# Reshaping a nanobody interface, step by step

The target was a putative monooxygenase from Actinomycetota.

Target sequence: MLIVAGYLRVTERDRYLEACREVVEQAREAPGCLDFTLGADLLEPDRVNVYERWTNRAAVEVFRGEGTSGELDVQITAADVREFECTNEMRL

Starting nanobody, numbered sequentially along the chain: EVQLVESGGGLVQPGGSLTLSCAASGSVSRILMMAWYRQAPGKKRELVAGIGLYGLTTYMDSVKGRFTISRDNAKNSVYLQMNSLRAEDTAVYYCAAVKSNGGNELEYYWGQGTLVTVSS

Modelled complex:
Amino acid sequence: MLIVAGYLRVTERDRYLEACREVVEQAREAPGCLDFTLGADLLEPDRVNVYERWTNRAAVEVFRGEGTSGELDVQITAADVREFECTNEMRL
Amino acid sequence: EVQLVESGGGLVQPGGSLTLSCAASGSVSRILMMAWYRQAPGKKRELVAGIGLYGLTTYMDSVKGRFTISRDNAKNSVYLQMNSLRAEDTAVYYCAAVKSNGGNELEYYWGQGTLVTVSS
């Protein structure tokens, strides 16, 4: 199981998130996607929080290879997005 | 560490077309964005086009509708299709790759640049 999590900072957050609506819809229908979300940070107006969960690396690489046709006048100014390979999970 | 190799620059007449290519090698699995910048003599380096996470693109205003950025993830390559070239597009074009360094900062890797000259 692969988790992709972290954040991006962007110049025009509302425009970035709107451009990403189709990305989120496509990801949630992609084979092997367990969860996919982009969220506006509660406190920081330029921050987008990233959370993805995939059955394996091959699944996320297929999704990343497809890309989108969206055009965006928004710059990413900072990022800390990481991949975590997980062997166990426990329901709380 | 990412290594970038640019190609496709040259001399072209106004109204002509060129395709720039940039191939990335090395630690390419965590590239967040690839982009083309340009620098004309006596001017600051400026972002021309970028392609980032999820395939979303950005363009500077003066090139919208004329330039198209695309990528090939299998080859770790990015392309800039430049159409309807104008004299003001004359510059050295640089490929850039942007990686997260695991902190709050972005790491930029640069190619050596490829010269595009638009002249009759």

Every structure and binding outcome here is a computed prediction, with no measured affinity behind it.

## Step 1: N104W/L106R

The starting design was the first reference. In its CDR3 loop, Asn104 hydrogen-bonded to target Tyr7, and Leu106 rested against target Thr77, Ala78 and Ala79. N104W/L106R was predicted to be deleterious.

No reliable binding pose emerged. Tryptophan may have been too bulky, or charged arginine a poor match for that largely nonpolar stretch.

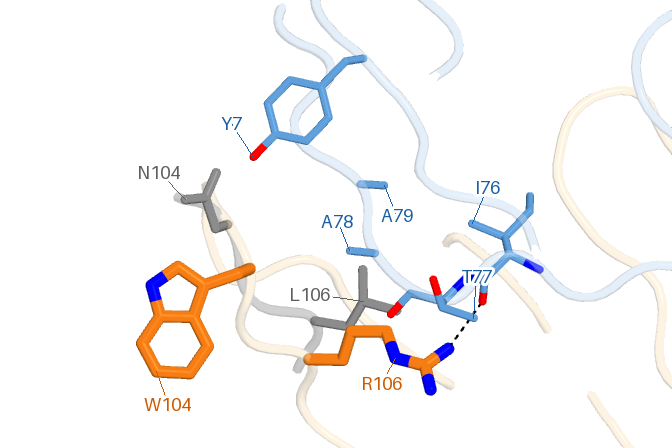
N104W/L106R near target Tyr7 and Ile76 to Ala79, with old side chains gray, new ones orange and target residues blue. Only one of the repeated predictions is pictured each time, with dashes for its possible hydrogen bonds; some don't hold up in repeat predictions, and the text doesn't count them.

## Step 2: L56Y/T58Y

In CDR2, Leu56 lay among target Tyr16, Val23, Gly70 and Leu72, while Thr58 hydrogen-bonded to the backbone of that leucine. Replacing both with tyrosine was predicted to be deleterious.

The nanobody could not be placed confidently, perhaps because the rings crowded a closely fitting loop.

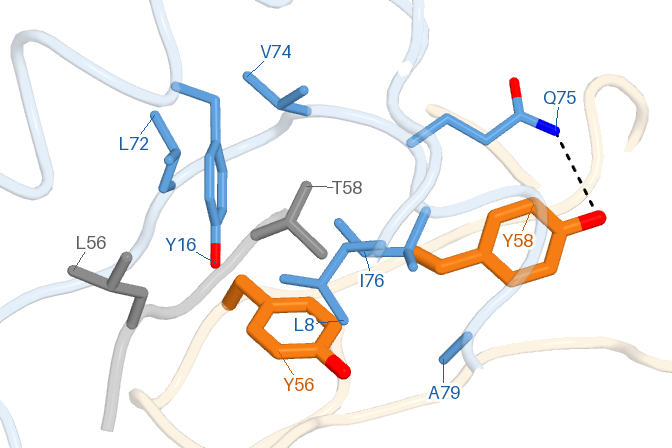
L56Y/T58Y with target Tyr16, Leu72, Val74 and Ile76.

## Step 3: L56Y/N104Y

Tyrosine again replaced the binder's nonpolar Leu56, and also Asn104, the partner of target Tyr7. This pair was predicted to be deleterious too.

The pose was again uncertain, so crowding at either site remained a guess.

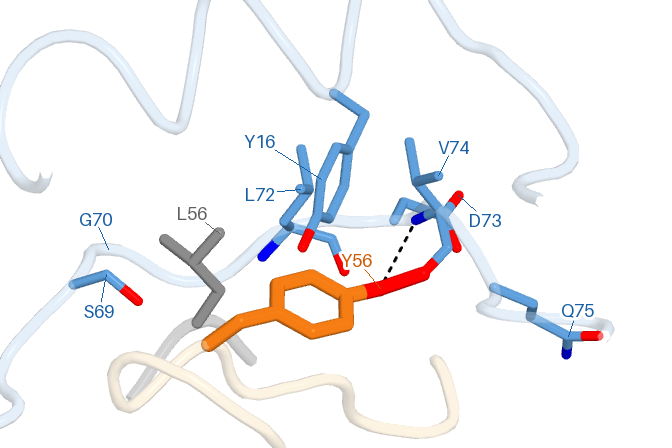
L56Y with target Tyr16, Gly70 and Leu72.

## Step 4: L56Q/T57S/T58W/N104M

These substitutions revisited binder Leu56, Thr58 and Asn104 and added Thr57, whose backbone hydrogen-bonded to those of target Gly70 and Leu72. The predicted effect was strongly deleterious.

No dependable complex was available to show why, though altering consecutive CDR2 residues may have disturbed their pairing with the target loop.

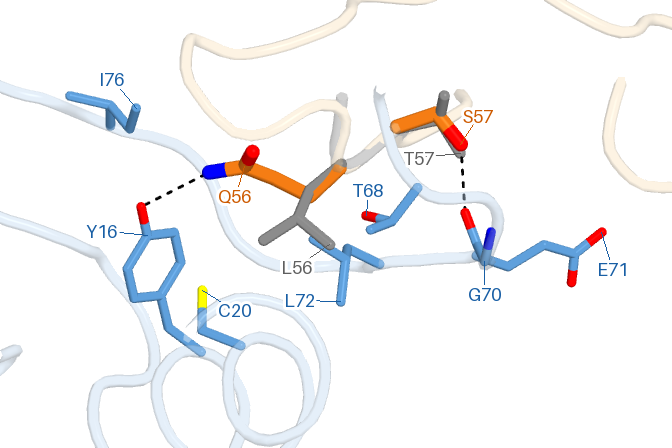
L56Q/T57S with target Tyr16, Gly70, Glu71 and Leu72.

## Step 5: G52E/T57S

Binder Gly52 had no stable target contact, while Thr57 paired with the target loop at Gly70 and Leu72. G52E/T57S was predicted to be beneficial and became the reference.

The new Glu52 hydrogen-bonded to Tyr16 on a target helix, and Ser57 kept the backbone pairing. Binder Leu53 loosened from target Leu8, and binder Tyr54 lost its backbone-to-backbone bond with target Thr68. Reaching Tyr16 may have outweighed those losses, but neither substitution was tested alone.

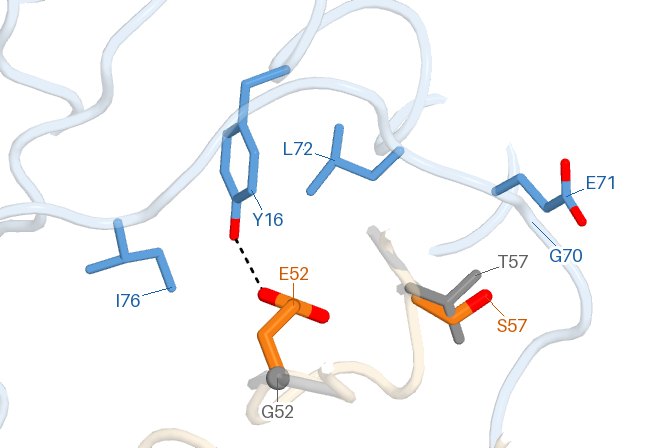
G52E/T57S with target Tyr16, Gly70, Leu72 and Ile76.

## Step 6: L53K/S57Y/S100M/G103M

In CDR2, Leu53 grazed target Leu8, Tyr16 and Ile76, and Ser57 held the backbone pairing. In CDR3, Ser100 hydrogen-bonded to the backbone of target Ala79, which Gly103 only brushed. The combination was predicted to be strongly deleterious.

Tyr57 kept the pairing and Met103 found no steady partner. Lys53 sat near target Arg64, suggesting repulsion, while Met100 traded the hydrogen bond for packing along target Ala79 to Val81. Either could have contributed.

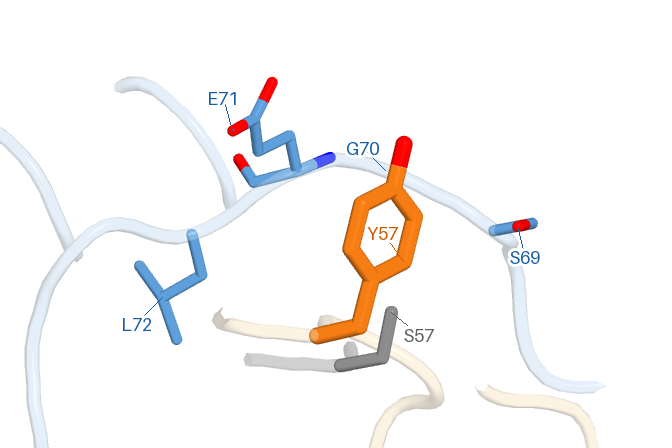
S57Y with target Ser69 to Leu72.

## Step 7: R30F/Y54F/T58A/Y59N

Binder Tyr54 nestled against target Val23, Phe36 and Leu38 and hydrogen-bonded to the target's own Glu52. Binder Thr58 and Tyr59 contacted target Leu72 and Glu71 respectively, while Arg30 in CDR1 had no steady partner. Substituting all four was predicted to be strongly deleterious.

No convincing pose remained. Phenylalanine lacks tyrosine's hydroxyl, so losing the bond to target Glu52 was one plausible cause.

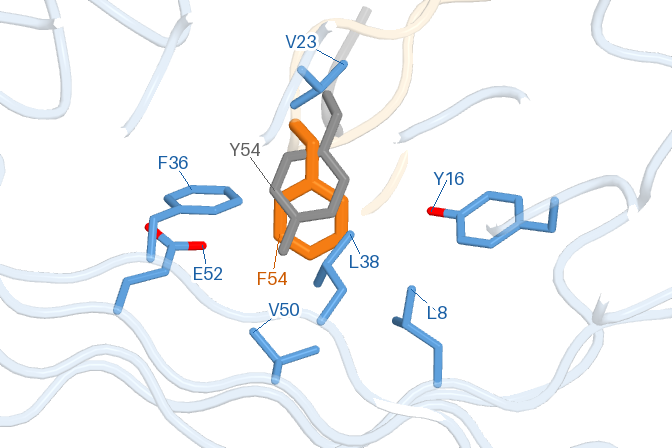
Y54F with target Val23, Phe36, Leu38 and Glu52.

## Step 8: L32I/T58K/K99T/Y108T

Leu32 in CDR1 touched target Ala79, and binder Thr58 bonded to the backbone of target Leu72. Lys99 and Tyr108 in CDR3 made no lasting target contact. The set was predicted to be beneficial, and all four substitutions were carried forward.

Ile32 still touched Ala79, Lys58 only skimmed target Leu72 to Gln75, and neither threonine engaged the target. Binder Leu53 regained its packing against target Leu8, but the contacts otherwise did little to explain the gain.

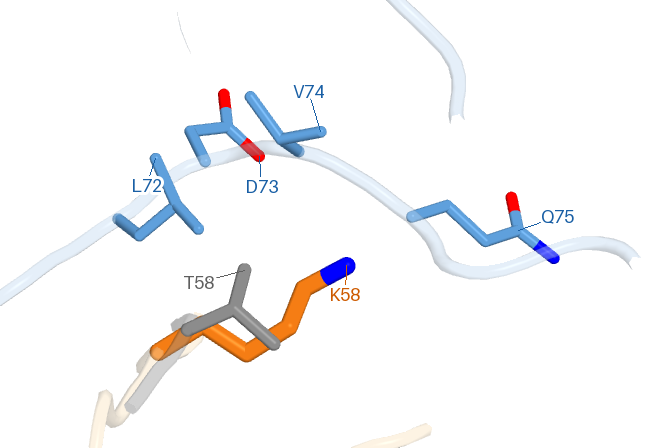
T58K with target Leu72 to Gln75.

## Step 9: S57K/G102R

Binder Ser57 paired with target Gly70 and Leu72, and the backbone of binder Gly102 bonded to target Arg82. S57K/G102R was predicted to be neutral, leaving the reference unchanged.

Lys57 lost serine's additional bond to Gly70, Arg102 had no stable contact, and binder Leu53 slipped from target Leu8. The backbone pairing at 57 survived, which may explain the tolerance.

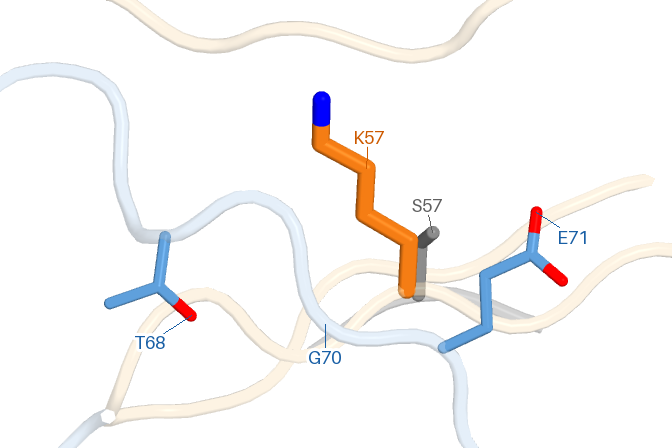
S57K with target Thr68, Gly70 and Glu71.

## Step 10: E52L/L56H/Y59H/N104E

Binder Glu52 and Asn104 bonded to target Tyr16 and Tyr7 respectively. Binder Leu56 touched target Ala19, Gly70 and Leu72, and Tyr59 leaned on target Glu71. The predicted effect was neutral, so the reference stayed.

Leu52 met target Ile76, His56 bonded to the Ala19 backbone, and His59 bonded to Glu71. Glu104 kept the Tyr7 bond and formed a salt bridge with target Arg9. However, binder Ser57 and Ser100 lost side-chain hydrogen bonds. Those losses, plus the cost of stripping water from polar groups, may have cancelled the gains.

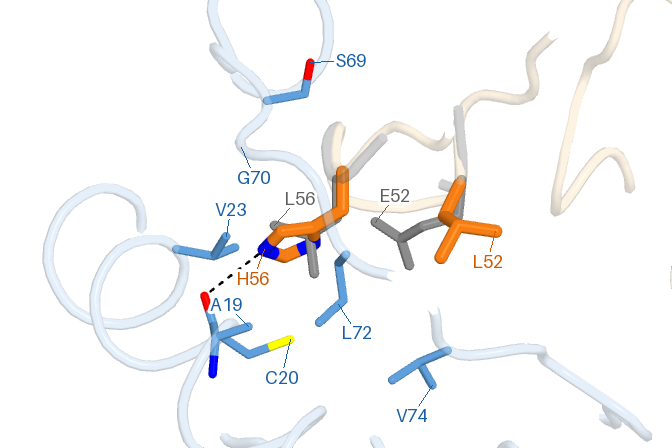
E52L/L56H with target Ala19, Cys20, Val23 and Leu72.

## Step 11: I31A/N104G

Ile31 in CDR1 had no steady target contact, while binder Asn104 bonded to target Tyr7. Shrinking both was predicted to be beneficial, giving a new reference.

Gly104 made a backbone-to-backbone hydrogen bond with target Ala79, and binder Ser29 settled against target Arg64. Glycine's flexibility may have let CDR3 approach the target strand, although Ala31 could also have helped.

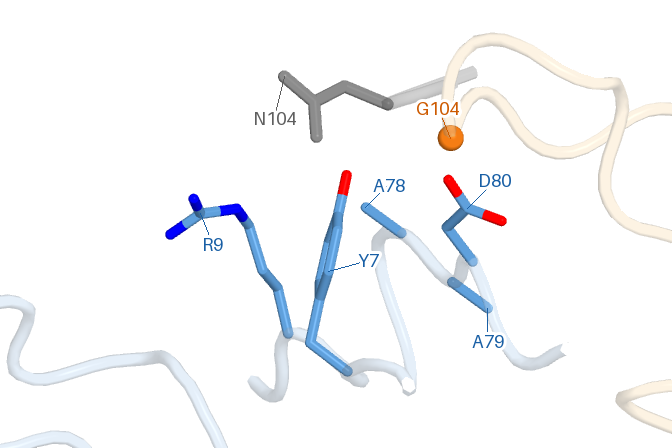
N104G with target Tyr7, Arg9 and Ala79.

## Step 12: R30D/G55L

Binder Arg30 now lay near the similarly charged target Arg57, and Gly55 in CDR2 grazed target Thr68. R30D/G55L was predicted to be deleterious.

Asp30 removed the like-charge pairing, and Leu55 contacted target Arg64, Glu66 and Gly67. Yet binder Ser29 and framework Arg71 lost their hold on Arg64, and binder Tyr54 lost its bond to Thr68. A side chain at 55 may have displaced its neighbors.

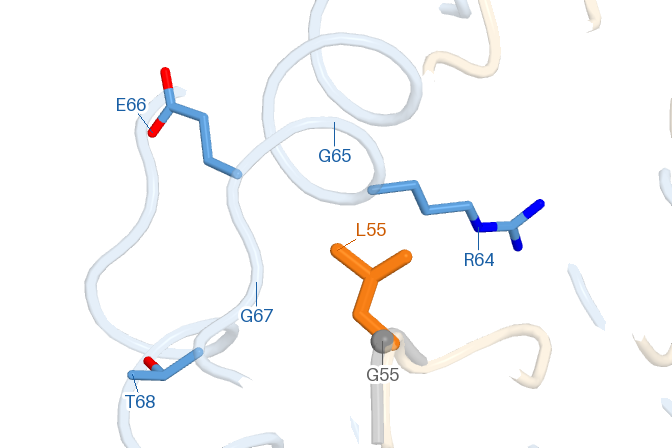
G55L with target Arg64 to Thr68.

## Step 13: Y54Q/S57T/S100R/L106M

Binder Tyr54 occupied the nonpolar patch around target Phe36, and Ser57 paired with the target loop. Binder Ser100 and Leu106 met the target strand at Ala79. Changing them together was predicted to be strongly deleterious.

The pose could not be trusted. Losing the aromatic ring at 54 or the small hydrogen-bonding side chain at 100 seemed likelier causes than Thr57, which the starting design had accommodated.

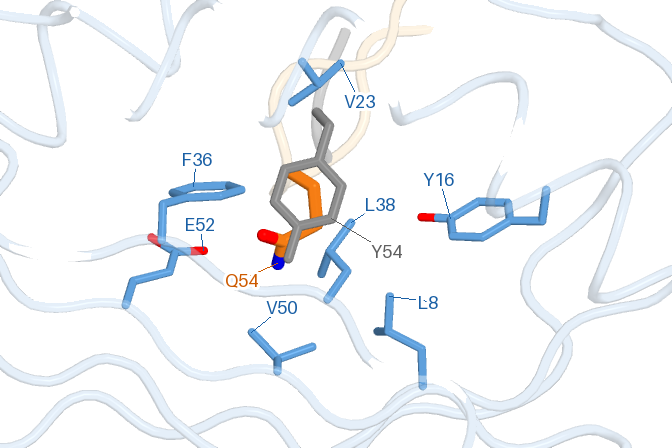
Y54Q with target Val23, Phe36, Leu38 and Glu52.

## Step 14: L56Q/G102Y

Binder Leu56 sat against target Ala19, Val23, Gly70 and Leu72, while Gly102 bonded through its backbone to target Arg82. The prediction for L56Q/G102Y was deleterious.

Gln56 bonded to the Ala19 backbone but packed only against Leu72, and Tyr102 lay against Arg82 without the hydrogen bond. Binder Ser29, Leu53 and Leu106 also lost contacts, suggesting a looser overall fit.

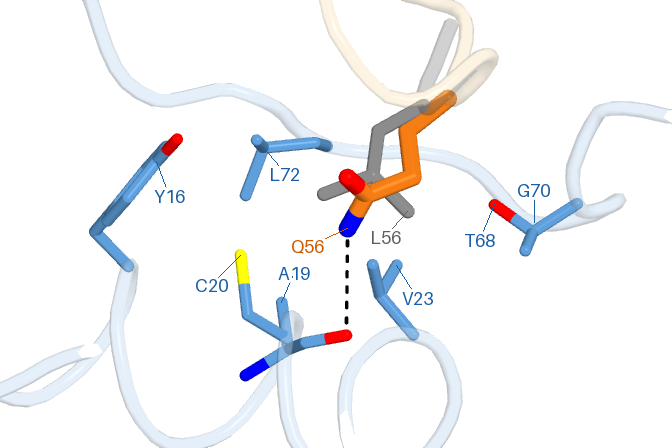
L56Q with target Ala19, Val23, Gly70 and Leu72.

## Step 15: S29K/E52I/Y59R/E105M

On the binder, Ser29 touched target Arg64, Glu52 bonded to target Tyr16, Tyr59 brushed target Glu71, and Glu105 had no regular partner. These substitutions were predicted to be strongly deleterious.

Lys29 and Arg59 formed salt bridges with target Glu61 and Glu71 respectively, Ile52 packed against target Tyr16 and Ile76, and Met105 stayed unengaged. Meanwhile, binder Tyr54, Leu56 and Arg71 lost contacts with target Thr68, Val23 and Arg64 respectively. The new charge pairs apparently could not compensate.

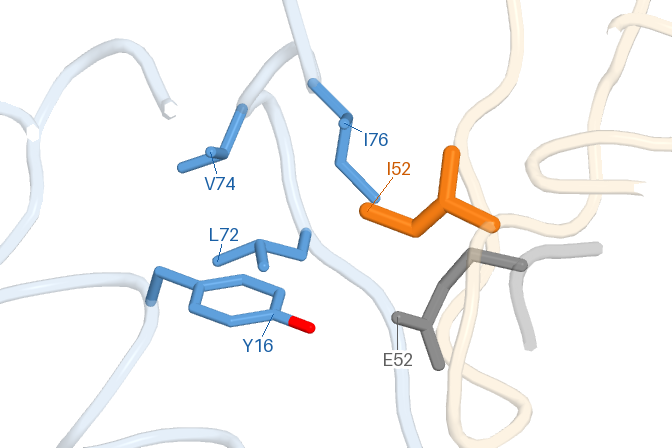
E52I with target Tyr16, Leu72, Val74 and Ile76.

## Step 16: I32L/G104N

Binder Ile32 touched target Ile76 and Ala79, and Gly104 paired with that alanine's backbone. Restoring both starting residues was predicted to be deleterious.

Leu32 reached only Ala79, and Asn104 merely grazed target Tyr7 and Ala78. Binder Leu53, Tyr54 and Leu56 also shed contacts, suggesting that Ile32, Gly104 or both helped seat CDR2.

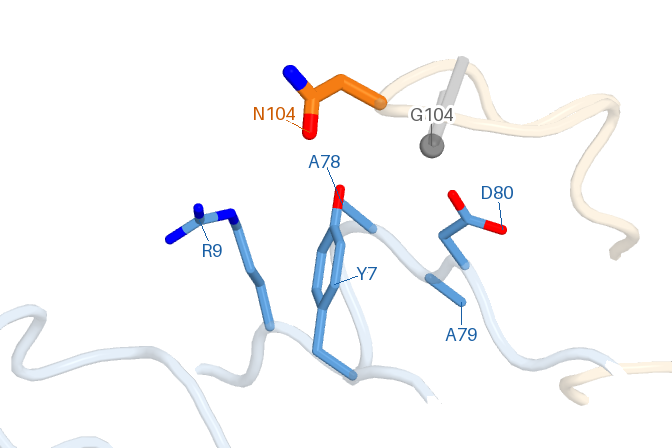
G104N with target Tyr7, Ala78 and Ala79.

## Step 17: G55L/S100M

Binder Gly55 lightly touched target Thr68, and Ser100 bonded to the backbone of target Ala79. Enlarging both was predicted to be strongly deleterious.

Leu55 made only glancing contacts, and Met100 lay along target Ala79 to Val81 without the hydrogen bond. Binder Ser29, Glu52 and Leu53 lost contacts, so the added bulk may have shifted the nanobody.

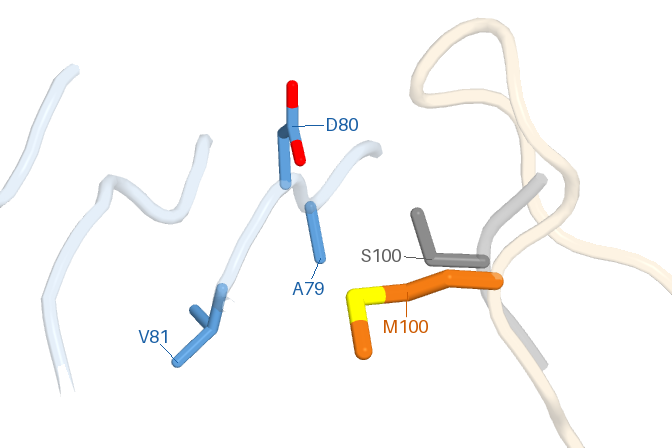
S100M with target Ala79, Asp80 and Val81.

## The resulting design

The best design came from step 11 and carried I31A/L32I/G52E/T57S/T58K/K99T/N104G/Y108T. Together these were predicted to be strongly beneficial relative to the start, with moderate confidence in the modelled interface.

Final sequence: EVQLVESGGGLVQPGGSLTLSCAASGSVSRAIMMAWYRQAPGKKRELVAGIELYGLSKYMDSVKGRFTISRDNAKNSVYLQMNSLRAEDTAVYYCAAVTSNGGGELETYWGQGTLVTVSS

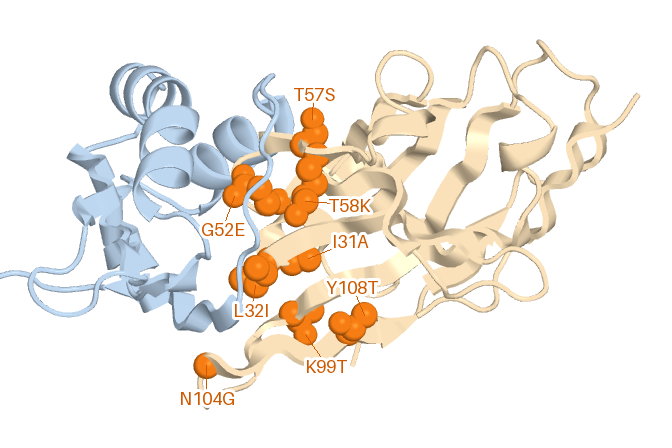
The final complex, with the target pale blue, the binder pale orange and side chains that differ from the start as orange spheres.

## What the predictions favored

CDR2 carried much of the interface. The predictions favored Tyr54, whose ring met target Val23, Phe36 and Leu38 while its hydroxyl could bond to target Glu52. Nonpolar Leu53 and Leu56 flanked it, and binder Glu52 supplied a hydrogen-bond acceptor for target Tyr16. Position 57 paired with target Gly70 and Leu72 through its backbone and accommodated serine or lysine. In the final model, Lys58 bonded to the backbone of target Val74.

Around target Ala79, the predictions favored small CDR3 residues that bonded to the strand's backbone, Ser100 and Gly104, with aliphatic Ile32 and Leu106 packing alongside. Binder Gly102 bonded to target Arg82, while Ser29 and framework Arg71 and Asn73 held target Arg64.

The predictions disfavored designs that replaced binder Tyr54, enlarged Gly55 or Ser100, put tyrosine or glutamine at 56, or put large aromatic rings at 58 or 104. New salt bridges did not improve designs that lost existing contacts. Because substitutions always came in groups, each of these single-position preferences remains an inference.